# Minibinder edits against Azotobacter vinelandii ApaG

The target was protein ApaG from Azotobacter vinelandii.

Target sequence: MSDPRYQIDVSVETRYLPEQSQPEQNRYVFAYSVTIRNNGLLPAQLLSRHWLITDGDGHVQEVRGPGVIGTQPLLGPGQSHNYDSSTLLATQVGTMQGSYQMVAEDGHAFDAPIRPFRLAVPGALH

Starting minibinder: QSRREILSKRPKLHIEFDKFEYEGHRYMIAIVIAEVDGEQREFPFAYPDTEEGFSNFIKFLMGDPDVPEPGPEGTGLSSEEVLAAWRRDRAQ

The predicted pose of the binder on its target:
Amino acid sequence: MSDPRYQIDVSVETRYLPEQSQPEQNRYVFAYSVTIRNNGLLPAQLLSRHWLITDGDGHVQEVRGPGVIGTQPLLGPGQSHNYDSSTLLATQVGTMQGSYQMVAEDGHAFDAPIRPFRLAVPGALH
Amino acid sequence: QSRREILSKRPKLHIEFDKFEYEGHRYMIAIVIAEVDGEQREFPFAYPDTEEGFSNFIKFLMGDPDVPEPGPEGTGLSSEEVLAAWRRDRAQ
């Protein structure tokens, strides 16, 4: 049951970077842009990030760390934060998913889920 | 053990970028996150926010031995100085 006080929406746009990739060496670079929006009733601060990155062979990398790009943004209702990142996969396709660890103004800790999204070289998902 | 040596072992990488302007120069801050010997390691870089800077950074990560380690070339500041300034700015 979702609580209207604690609603963080995460959206991601991705792009394959062919100029930075070396397919003959199984190196595929993907950029992604993350937007984090507080659609809840309370201000909430992002404390840390947790990523699971899965390549096309099923190998998983787990990443944890404080903040996003050196920042622990405090998001009031209706506010958003955007940042760009990138990753290197050994396969033409992969998946990223995870969560942000949040704390609301009232002290309640919660996770903001990052729905799984695909990284793919154009045409690789047929 | 140098950053080049560690990254030359081709660990799985996740990279996070941030644009940062400091004392009249535009930088790209890149935090490379790798698993090394079962532990997460972070390798920060600061280089000019240009197409050439990005291309050089990616070639370096892919193990090109002829590419110099990314740095704030031509600004008069060291990577350490730019990264310290970035951390101070983002911590506010």

All structures and outcomes here were predicted by computer, and none was measured in an experiment.

## The binder's first strand

The Glu16Phe/Phe54Thr mutant was predicted to bind far worse than the starting design, which remained the baseline. Binder Glu16, on strand 1, had formed a salt bridge with target Arg49, while Phe54, on helix 2, had rested against target Gln20. The mutant could not be placed reliably, and neither edit could be blamed alone.

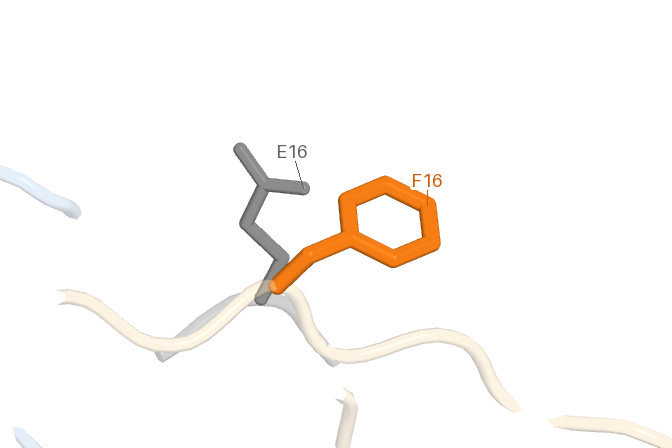
Glu16Phe, with the old binder laid onto the new pose, the old side chain gray and the new one orange; target residues, blue in other close-ups, are too distant to be drawn. Each close-up shows one of several predicted models, with close polar atoms joined by dashes; a bond that most other predictions lack is treated as absent in the text.

With His14Ser/Asp18Met installed, the design was modelled as a far inferior binder. Binder His14 had hydrogen-bonded to target Tyr32 and nestled against Tyr32, Ile53 and Val63, while binder Asp18 had touched target Ile69. Serine was perhaps too small to fill the histidine's place, but the paired edit and an uncertain pose left that unproven.

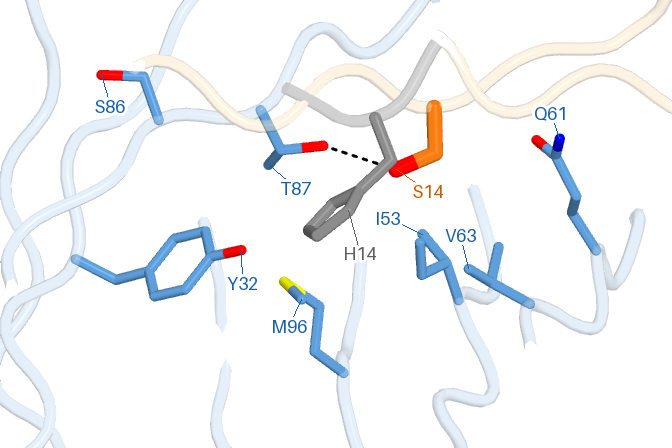
His14Ser, with target residues including Tyr32, Ile53 and Val63.

Once Leu13Ala was made, binding was expected to be poorer. The backbone of binder Leu13 had hydrogen-bonded to target Thr87, whereas alanine only grazed target Gln61. Binder His14 gained contacts with target Thr87 and Met96, suggesting that the strand had settled differently without the larger side chain.

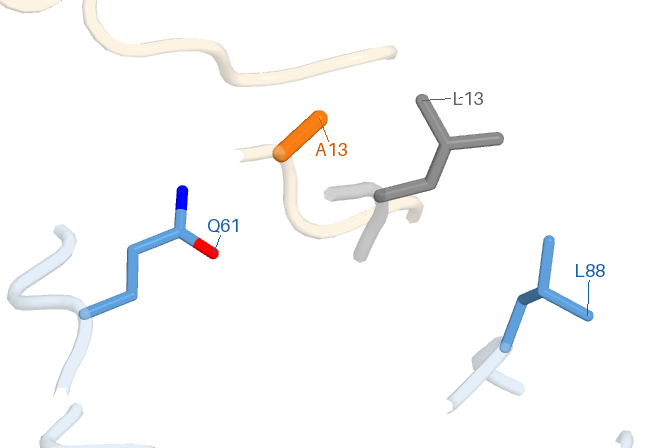
Leu13Ala beside target Gln61 and Leu88.

## Around target Arg27

The Arg10Ala mutant looked like an improvement in the prediction and became the baseline. Arg10, in the binder loop before strand 1, had held its positive charge near target Arg27. Alanine made little contact there, so the gain probably came from relieving repulsion. The backbone of binder Ser8 now hydrogen-bonded to that arginine, and binder Ile15 and Ile31 gained packing against target Ser86 and Ile69, respectively.

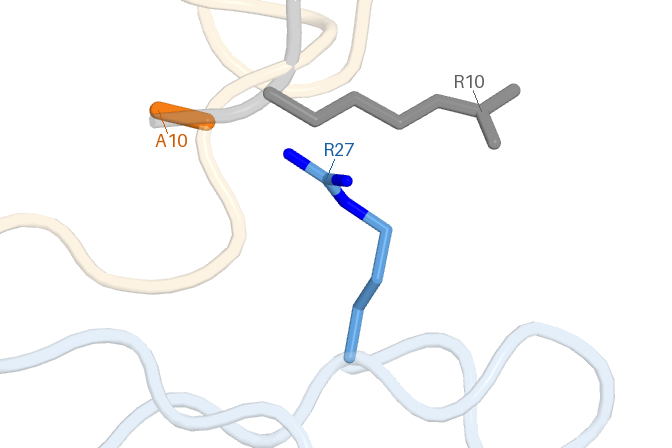
Arg10Ala beside target Arg27.

The Met62Leu mutant was computed to bind far worse than this new baseline. Binder Met62, on helix 2, had lain against target Gln22, Arg27 and Leu88. Leucine no longer reached Gln22, and binder Phe17 and Ile33 lost contacts with target Ser86 and Gln61, respectively. Although both side chains are hydrophobic, the site seemed to prefer methionine's flexible reach to a shorter, branched shape.

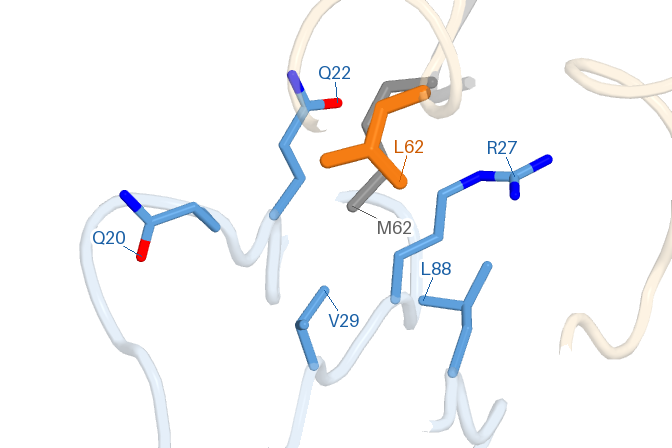
Met62Leu, with target residues including Gln22, Arg27 and Leu88.

## Strand 1 and the supporting helices

With Glu16Leu installed, the design was predicted to be an inferior binder. Leucine kept the packing against target Arg49 and Ile69 and added Tyr83, but could not form glutamate's salt bridge. Binder Glu42 paired with target Arg49 instead, apparently without making up for the charge lost at position 16.

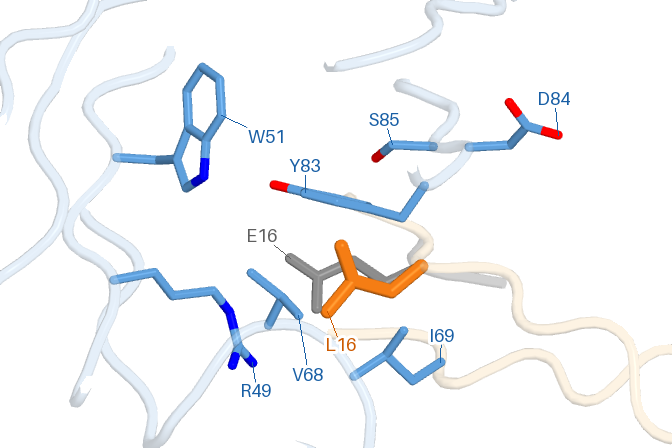
Glu16Leu, with target residues including Arg49, Ile69 and Tyr83.

After Ile58Ser/Arg90Gln, modelled binding was poorer. Binder Ile58, on helix 2, had leaned on target Gln20, which serine scarcely reached, and nearby binder Phe54 lost target Leu17. On helix 3, glutamine met target Gly70 as arginine had. This pointed toward lost bulk at position 58, although the edits were not tested separately.

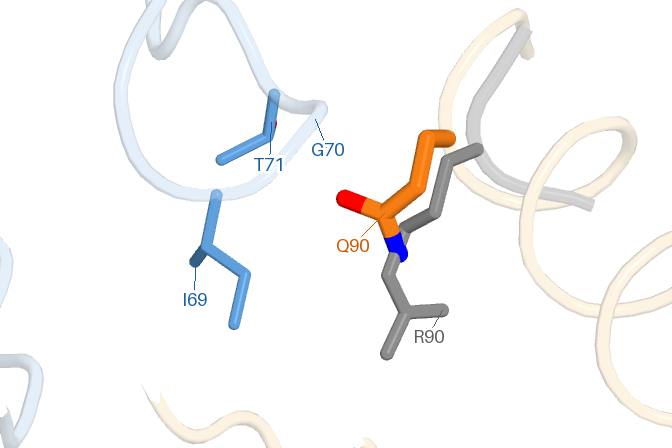
Arg90Gln beside target Ile69, Gly70 and Thr71.

## The approach to strand 1

The Lys12Gly/Arg90Lys mutant looked like a step forward in predicted binding, and both edits joined Arg10Ala in the baseline. Binder Lys12 had stretched from the loop across target Asp55, His59, Gln61 and Leu89, while glycine only brushed Gln61 and Leu88. Binder Lys90 retained the contact with target Gly70. Binder Glu16 traded its packing against target Arg49 for contact with Tyr83 and a hydrogen bond to the Ile69 backbone. A more flexible loop may have helped the strand settle, but neither edit could be credited alone.

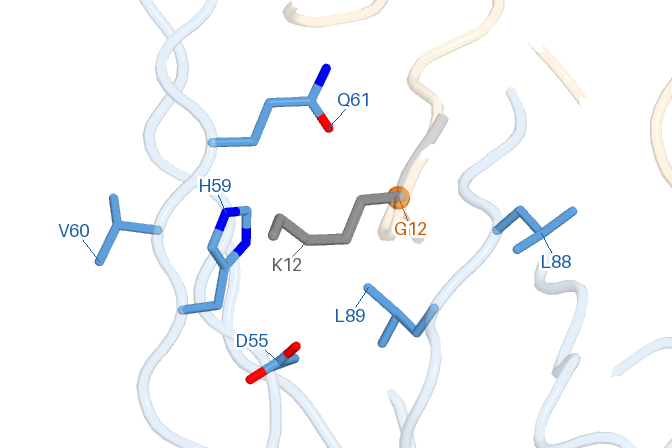
Lys12Gly, with target residues including Asp55, His59, Gln61 and Leu89.

The Ser8Trp mutant was predicted to bind much worse. Binder Ser8, on helix 1, had made a backbone hydrogen bond to target Arg27, whereas tryptophan merely skimmed target Gln25 and Arg27. Farther away, binder Phe17 lost its backbone pairing with target Asp84, so the bulky ring may have shifted the way the binder sat.

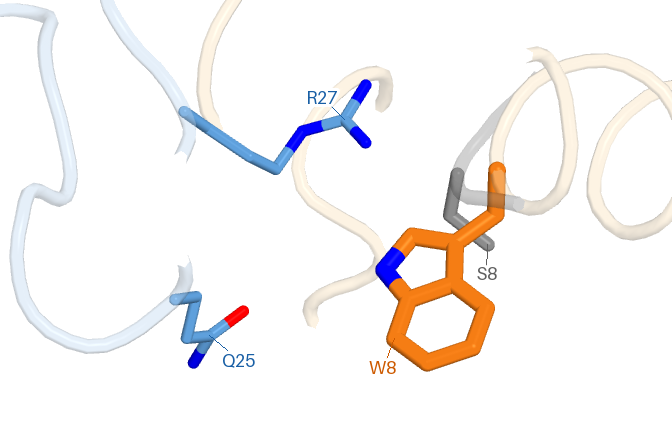
Ser8Trp beside target Gln25 and Arg27.

With Pro11Ser in place, the design was computed to be a far inferior binder. Pro11, in the binder's loop, had rested against target His59, which serine hardly touched. Binder Ile15 and Glu16 also lost contacts. Proline restricts its backbone, and that stiffness may have helped guide strand 1 onto the target.

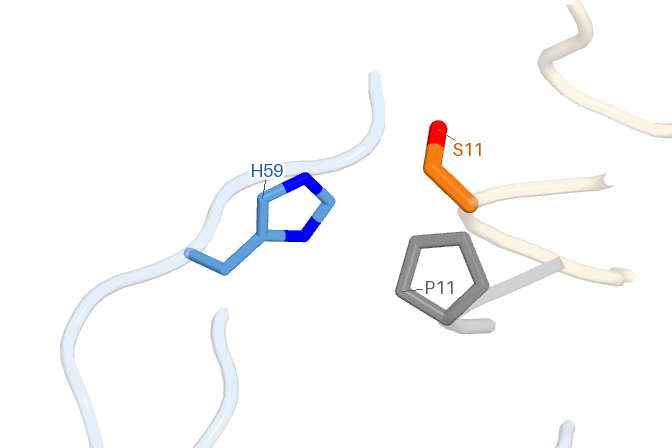
Pro11Ser beside target His59.

Once Leu13Asn was made, binding was expected to be far poorer. In this baseline, binder Leu13 both packed against target Leu88 and paired with its backbone. Asparagine kept only glancing contacts, and binder Ile15 lost its backbone pairing with target Ser86. As with alanine, too little hydrophobic bulk seemed to unsettle the strand.

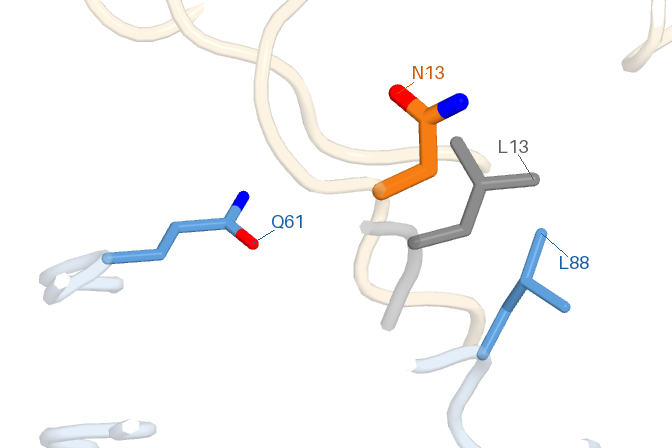
Leu13Asn beside target Gln61 and Leu88.

## The paired strand and its flanks

The Phe17Tyr/Leu61Asp mutant looked like a large step backward in the prediction, with no dependable pose. Binder Phe17 had paired with the backbone of target Asp84 and lain along Asp84, Ser85 and Ser86. Binder Leu61, on helix 2, had only grazed target Arg27. Either the added hydroxyl or the new charge could have disturbed packing, at the interface or within the binder.

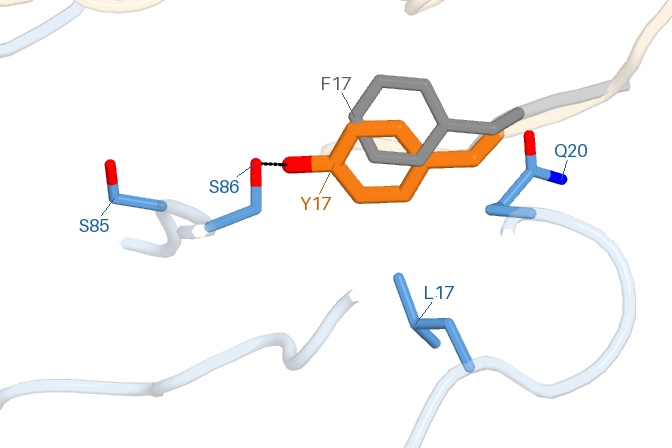
Phe17Tyr, with the old binder laid onto the new pose, near target Leu17, Gln20, Ser85 and Ser86.

The Leu13Met mutant was modelled as binding worse. Methionine preserved both the backbone pairing and the packing with target Leu88, so its own contacts did not explain the drop. However, binder Ile58 lost target Val29 and binder Met62 lost target Leu88, hinting that leucine's shape better accommodated helix 2.

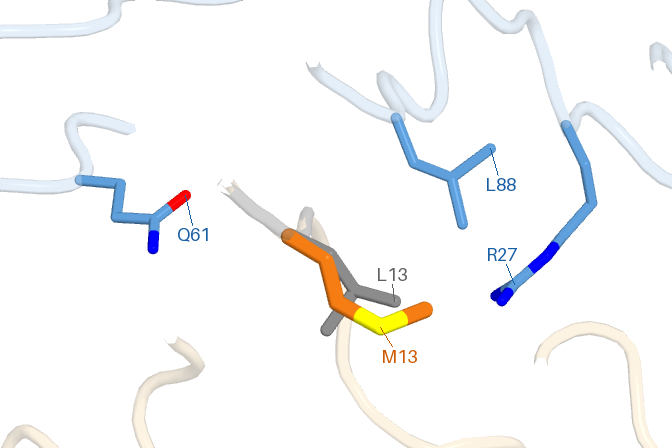
Leu13Met beside target Arg27, Gln61 and Leu88.

With Ser55Tyr installed, the design was predicted to be a roughly equivalent binder, and the edit was not kept. Binder Ser55, on helix 2, had made no consistent target contact, and tyrosine only brushed target Glu19 and Gln20. Binder His14 gained contact with target Trp51, without evident benefit. Position 55 probably lay too near the rim for the ring to matter.

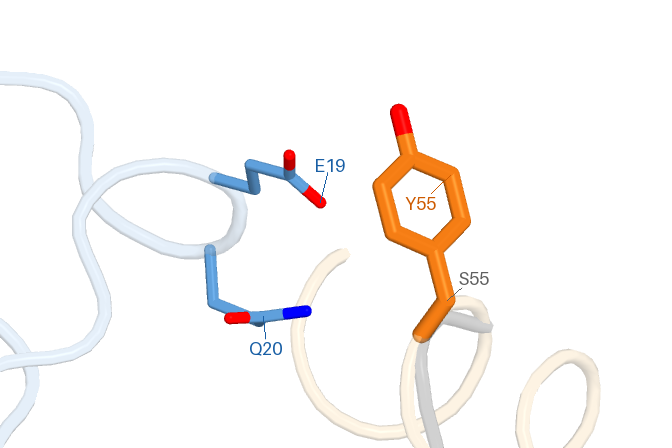
Ser55Tyr beside target Glu19 and Gln20.

After Gly12Gln, binding was expected to be slightly better, and the edit entered the baseline. Where glycine had offered little, glutamine reached from the loop to target His59, Gln61 and Leu89 and hydrogen-bonded to the backbone of target Ile53. It recovered much of the original lysine's packing with a neutral amide, which may explain the small gain and suggested that glycine's flexibility was not essential.

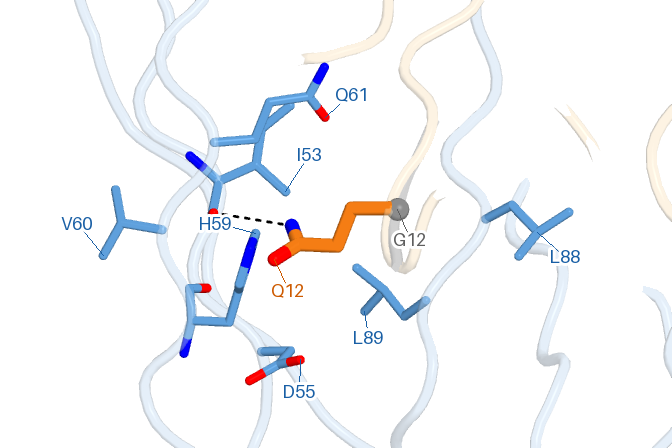
Gly12Gln, with target residues including Ile53, His59, Gln61 and Leu89.

## The whole interface

The best design carried Arg10Ala/Lys12Gln/Arg90Lys. It was predicted to bind far better than the starting design, through a confidently modelled interface.

Final sequence: QSRREILSKAPQLHIEFDKFEYEGHRYMIAIVIAEVDGEQREFPFAYPDTEEGFSNFIKFLMGDPDVPEPGPEGTGLSSEEVLAAWRRDKAQ

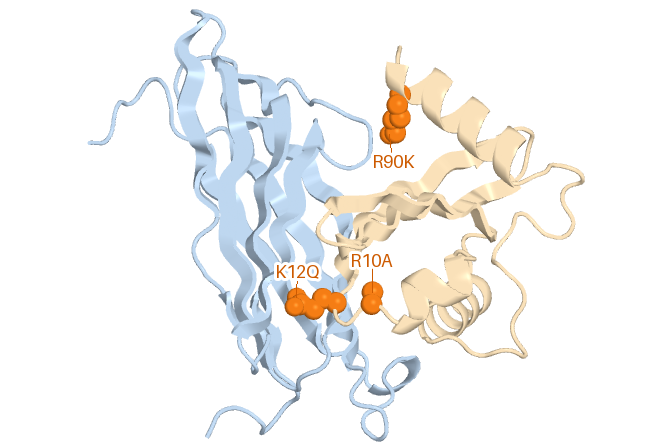
The final complex, with the target pale blue, the binder pale orange and the side chains that differ from the start as orange spheres.

The predictions favored a binder strand laid alongside the target's, with the backbones of binder Leu13, Ile15 and Phe17 paired to target Leu88, Ser86 and Asp84. Leucine outperformed alanine, asparagine and methionine at binder position 13, and glutamate was preferred at 16, opposite target Arg49. Binder His14, against target Tyr32, and Phe17 also looked worth keeping, though both were changed only in double mutants.

In the binder's loop, the predictions favored a small neutral residue at 10, proline at 11 and, narrowly, glutamine over glycine at 12. On helix 2 they favored methionine at 62 and, less certainly, hydrophobic bulk at 54 and 58 near target Gln20. Arginine, glutamine and lysine at binder position 90 all reached target Gly70. The features to avoid were a positive charge facing target Arg27, a bulky ring at binder position 8, and edits that loosened the strand pairing.